Mutating a nanobody against an immunoglobulin-like domain-containing protein

The target, an immunoglobulin-like domain-containing protein from Eubacteriales, was represented by this sequence: MAVQSVEGTKITVHINYSADDPAIFGADYILEIKKGQKWYSLPVKDGIMFTSIGYQLKKGDSLPWSTDFEILYGKLSAGHYRIIKSFRIEPQQETSKEYFISAEFLIS

The binder was a nanobody, which started as: EVQLVESGGGLVQAGGSLRLFCAASGFTVSDYDMAWLRQAPGKRREWVALITTEGTIFYADSVKDRFTISRDNAKNTVSLQMNSLKPEDTAIYFCARAYYGIFTLWGQGTQVTVSS

The site combined a target loop running from Ile48 to Ile53, a strand from Ser66 to Asp68, and the helical residues Ile71 and Leu72. The nanobody's third binding loop, CDR3, reached all three parts and formed backbone hydrogen bonds with target Met49 and Thr51, while CDR2 and the framework also met the target loop. Residues are numbered sequentially along each chain, not by an antibody scheme. Every structure and outcome here was predicted by computer, and none was measured.

The first candidate changed binder phenylalanine 103 to tyrosine, and predicted affinity rose sharply. Either ring at this CDR3 position lay against target Met49, Phe50 and Thr51, with a backbone hydrogen bond to Met49. The added hydroxyl may have suited the loop's polar groups, but no new contact explained the gain. This candidate became the parent sequence, the best design so far and the basis for comparison.

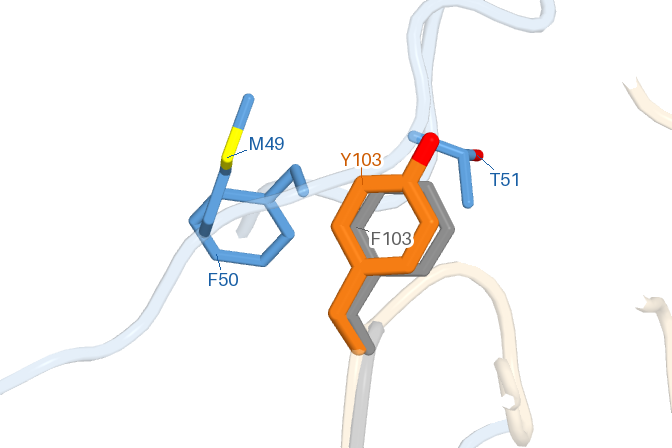
Phenylalanine 103 to tyrosine, with the old side chain in gray, the new one in orange, and target Met49, Phe50 and Thr51 in blue. Throughout, dashed lines are the polar contacts of just the one model drawn; a bond that most other predictions lack is treated as absent in the text.

Mutating binder glycine 101 to alanine was predicted to destabilize the complex. The backbone of this CDR3 residue still bonded to that of target Thr51. Perhaps the loop needed glycine's small size or conformational freedom, and glycine stayed.

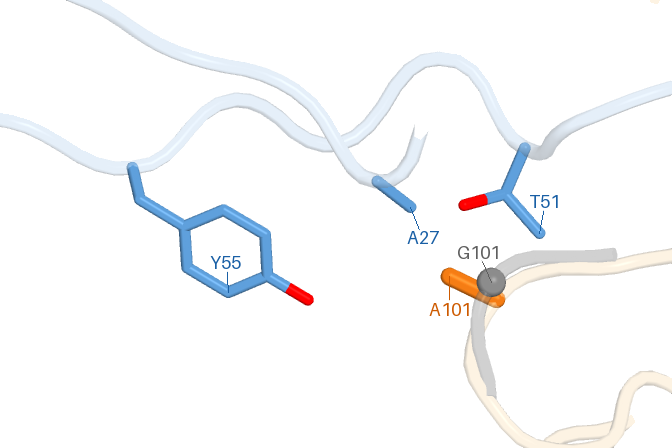
Glycine 101 to alanine, with target Ala27, Thr51 and Tyr55.

The next candidate combined phenylalanine 58 to tyrosine, in CDR2, with tyrosine 99 to glutamate, in CDR3, and it ranked better. Position 58 still rested against target Ile53. Binder Tyr99 had grazed target Lys10 and Ile71, whereas Glu99 grazed only Ile71, and neighboring Tyr100 lost its contact with Ile71. These shifts did not explain the improvement, and neither mutation could be credited alone. Both entered the parent sequence.

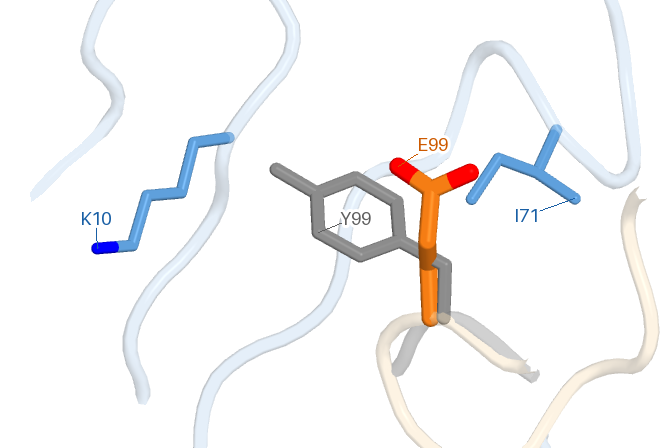
Tyrosine 99 to glutamate, with target Lys10 and Ile71.

On this new parent sequence, glycine 101 to alanine was again predicted to be deleterious. Alanine kept the backbone bond and this time also pressed against target Thr51, but the added contact apparently did not make up for losing glycine.

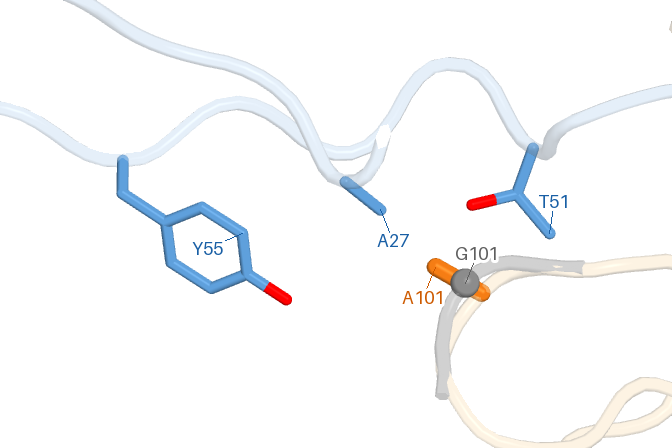
Glycine 101 to alanine, near target Ala27, Thr51 and Tyr55.

Changing tyrosine 100 to serine in CDR3 made predicted affinity fall steeply. The tyrosine had stretched along target Ser66, Thr67 and Asp68. Serine touched Thr67 and made a hydrogen bond to the backbone of Asp68, which seemed a poor exchange for a broad ring covering the strand.

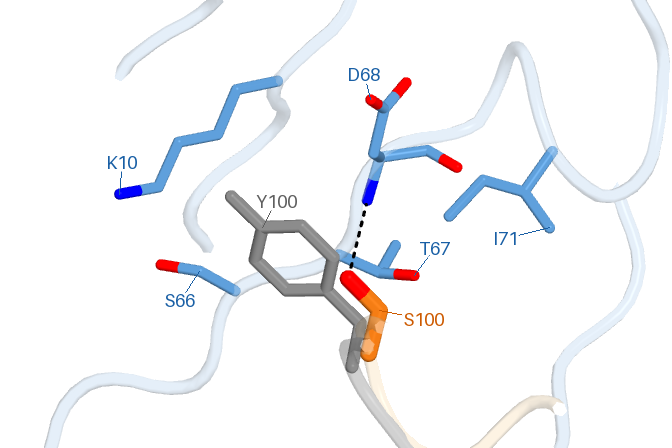
Tyrosine 100 to serine, with target Ser66, Thr67 and Asp68.

Tyrosine 100 to isoleucine ranked far worse than the parent sequence. Isoleucine contacted target Thr67, Asp68 and Ile71 but gave up Ser66. Hydrophobic bulk alone therefore appeared insufficient, possibly because a branched side chain cannot lie along a strand as a flat ring can.

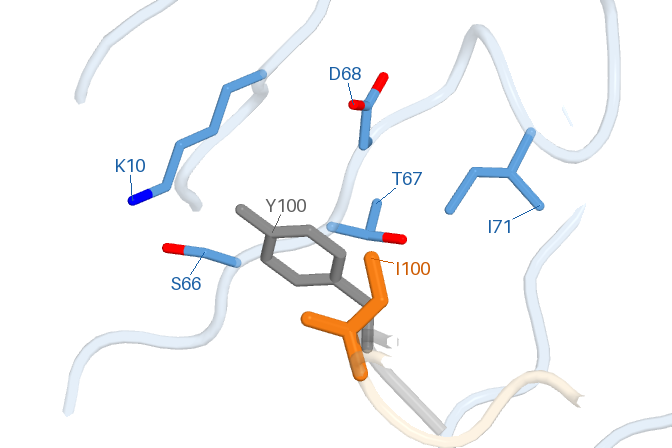
Tyrosine 100 to isoleucine, with target Ser66, Thr67, Asp68 and Ile71.

Farther along CDR3, threonine 104 to alanine was predicted to be harmful. Threonine had leaned on target Ile71, which alanine scarcely reached. That loss probably outweighed a new contact between binder Arg45 and target Met49.

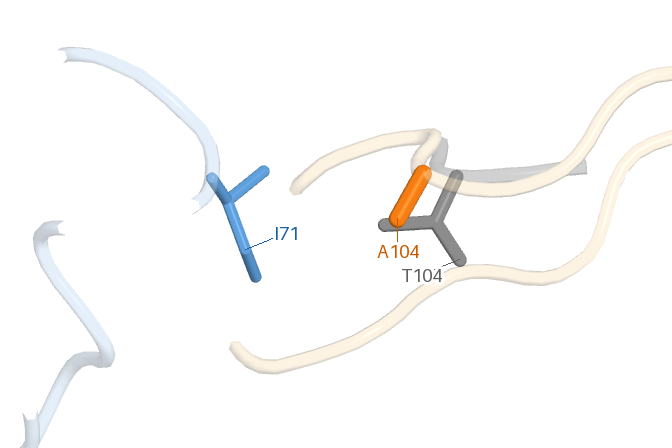
Threonine 104 to alanine, beside target Ile71.

Pairing tyrosine 100 to histidine with glycine 101 to tryptophan was predicted to be strongly deleterious. In the parent sequence, these binder residues covered the target strand and bonded to target Thr51, respectively. The candidate could not be placed reliably on the target, so its contacts offered no explanation, and the blame could not be divided.

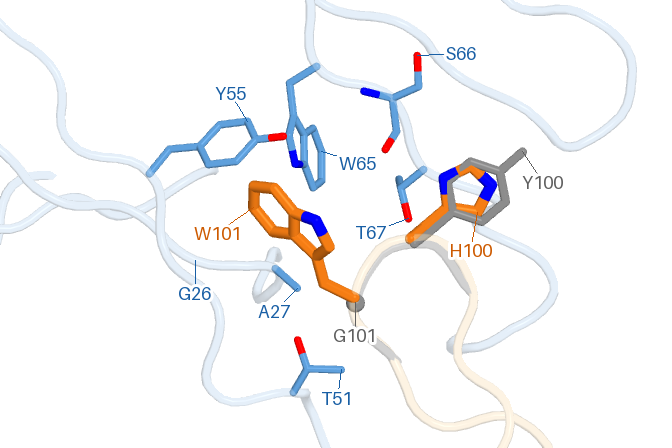
Tyrosine 100 to histidine and glycine 101 to tryptophan, with target residues including Thr51, Tyr55, Ser66 and Thr67.

With binder threonine 104 to asparagine, predicted affinity fell. Like alanine, asparagine only brushed target Ile71. Together the two results suggested that threonine's branched shape and methyl group fitted this hydrophobic neighbor better than a shorter or more polar side chain.

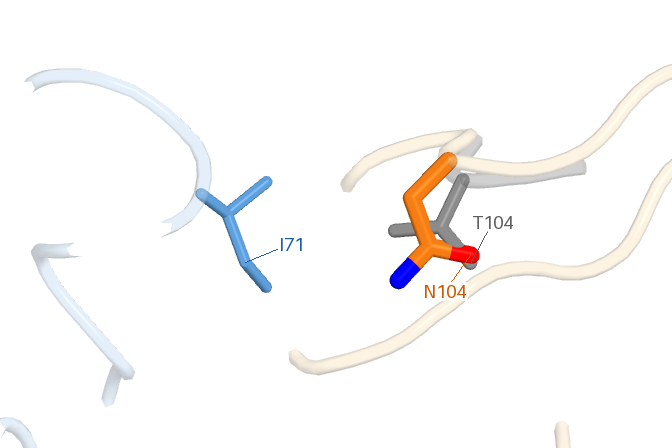
Threonine 104 to asparagine, beside target Ile71.

Glycine 101 to tryptophan, on its own, was predicted to destabilize the complex greatly. Tryptophan preserved the backbone bond to target Thr51, added another hydrogen bond to that residue, and lay against Thr51, Ile53 and Tyr55. However, binder Ile102 lost touch with target Ile48. The large ring may have disturbed the seating of CDR3, consistent with the milder penalty for alanine.

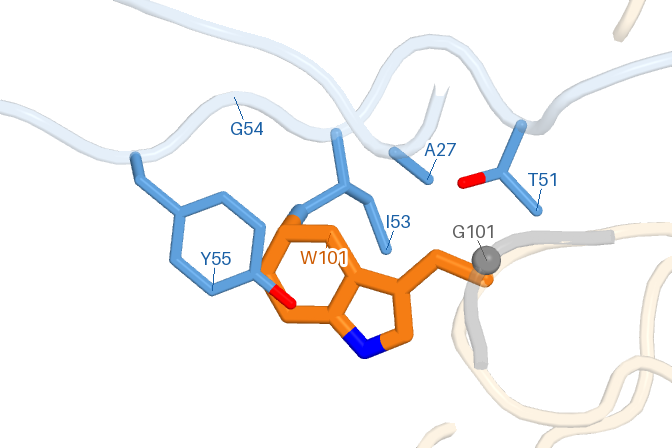
Glycine 101 to tryptophan, with target Thr51, Ile53 and Tyr55.

The candidate carrying binder tyrosine 103 to leucine ranked far worse. Leucine retained the backbone bond and contact with target Met49 but no longer covered Phe50 or Thr51. In the framework, Trp106 lost target Met49, while Trp47 gained contact and a hydrogen bond with target Ser52. Spanning this stretch of the loop seemed to require an aromatic ring.

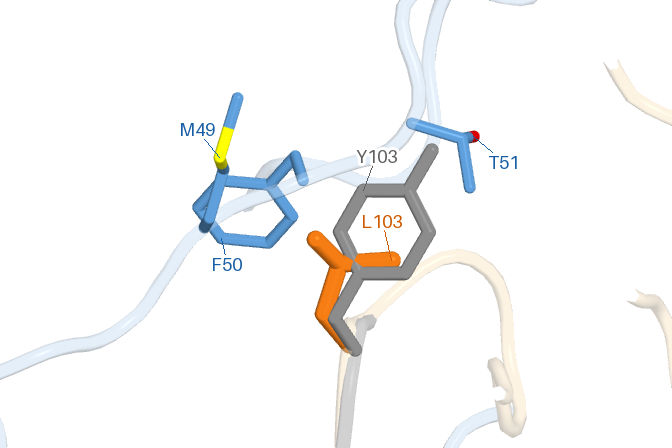
Tyrosine 103 to leucine, with target Met49, Phe50 and Thr51.

Aspartate 33 to glycine, in CDR1, together with tyrosine 100 to aspartate, was predicted to be very harmful. Position 33 lost a faint contact with target Ile53. Binder Asp100 bonded to the backbone of target Asp68 but lacked tyrosine's coverage of the strand. Lost coverage and repulsion between the two aspartates were plausible causes, although neither mutation was tested alone.

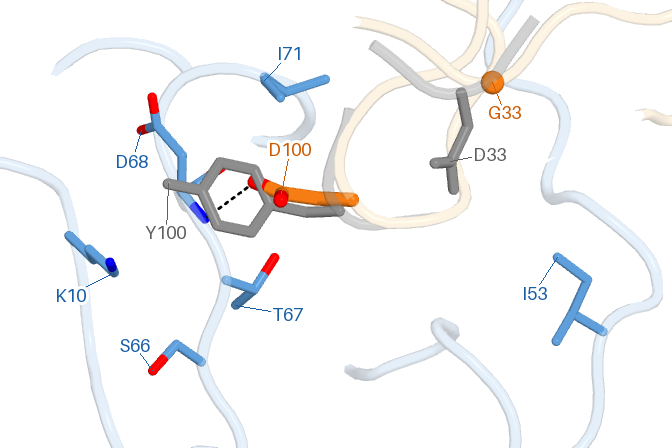
Aspartate 33 to glycine and tyrosine 100 to aspartate, with target Ile53, Ser66, Thr67 and Asp68.

When isoleucine 102 to leucine accompanied tyrosine 103 to phenylalanine, predicted affinity fell a long way. Binder Leu102 met the same hydrophobic cluster as isoleucine, namely target Ile48, Phe50, Ile71 and Leu72. Phe103 kept tyrosine's partners, and binder Arg45 gained target Met49, so the contacts did not account for the drop. Undoing the earlier tyrosine mutation probably contributed, which left leucine's own effect unknown.

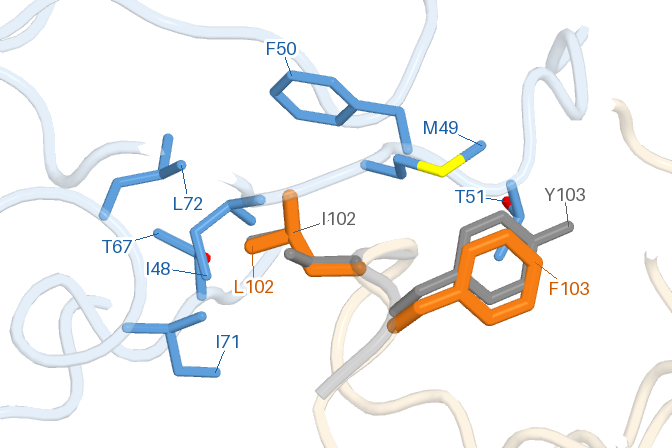
Isoleucine 102 to leucine and tyrosine 103 to phenylalanine, with target Ile48, Met49, Phe50, Thr51, Ile71 and Leu72.

In CDR2, leucine 50 to isoleucine was predicted to be roughly neutral. Both isomers sat against target Thr51 and Ile53, and binder Trp47 picked up a contact with target Ser52. This patch seemed to accept either branching pattern, and the parent sequence kept leucine.

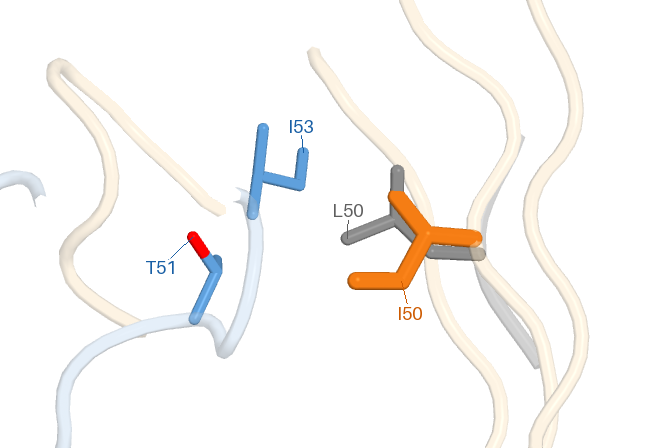
Leucine 50 to isoleucine, with target Thr51 and Ile53.

Combining aspartate 33 to glycine with tyrosine 100 to glycine was predicted to destabilize the complex severely. The light touch on target Ile53 disappeared again, and binder Gly100 merely skimmed target Ala27, leaving the strand uncovered. This agreed with the other replacements of Tyr100, though position 33 may have shared the cost.

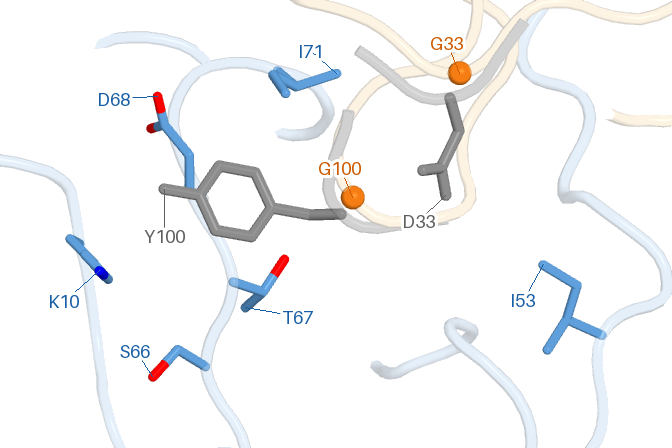
Aspartate 33 to glycine and tyrosine 100 to glycine, with target Ile53, Ser66, Thr67 and Asp68.

Binder tyrosine 103 to histidine ranked far worse. Histidine held the backbone bond to target Met49 and contacted Met49 and Thr51, but it lost Phe50, while binder Trp47 gained target Ser52. The smaller, more polar ring was probably a poorer partner for the target's phenylalanine.

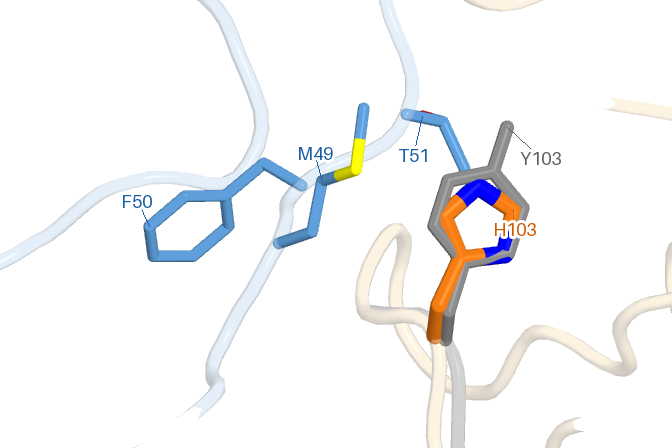
Tyrosine 103 to histidine, with target Met49, Phe50 and Thr51.

The best design overall was therefore the third candidate, which carried phenylalanine 58 to tyrosine, tyrosine 99 to glutamate and phenylalanine 103 to tyrosine. It ranked far better than the starting nanobody, and its interface was predicted with confidence.

Its sequence was: EVQLVESGGGLVQAGGSLRLFCAASGFTVSDYDMAWLRQAPGKRREWVALITTEGTIYYADSVKDRFTISRDNAKNTVSLQMNSLKPEDTAIYFCARAEYGIYTLWGQGTQVTVSS

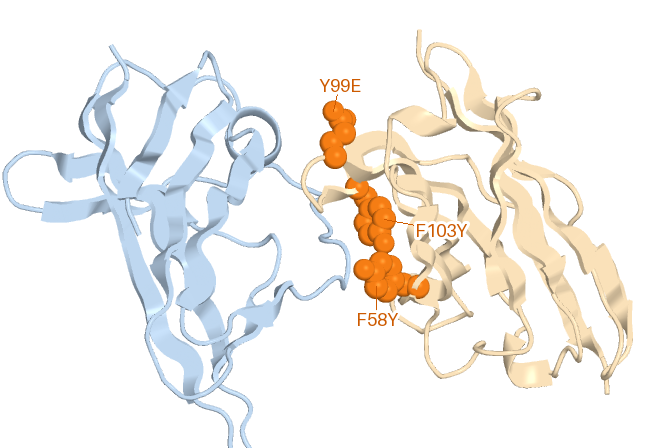
The whole final complex, with the target in pale blue, the binder in pale orange, and the side chains that differ from the start as orange spheres.

Against this target, the predictions favored an interface carried by binder positions 100 to 104. They preferred tyrosine at 100 to cover the target strand, glycine at 101 beside target Thr51, tyrosine at 103 across target Met49 to Thr51, and threonine at 104 against target Ile71. Binder Ile102 supplied a hydrophobic side chain to the cluster formed by the target's loop and helix, though it was never varied alone. Around this core, framework Leu37 and Trp106, both untested, met target Met49, and binder position 50 accepted leucine or isoleucine. Binder Tyr58 and Glu99 were supported only as a pair.

The predictions disfavored replacing Tyr100 or Tyr103, adding a side chain at 101, and exchanging Thr104 for alanine or asparagine. Extra hydrogen bonds or contacts did not rescue such candidates, which suggested that the fit of CDR3 across the target's loop, strand and helix mattered most.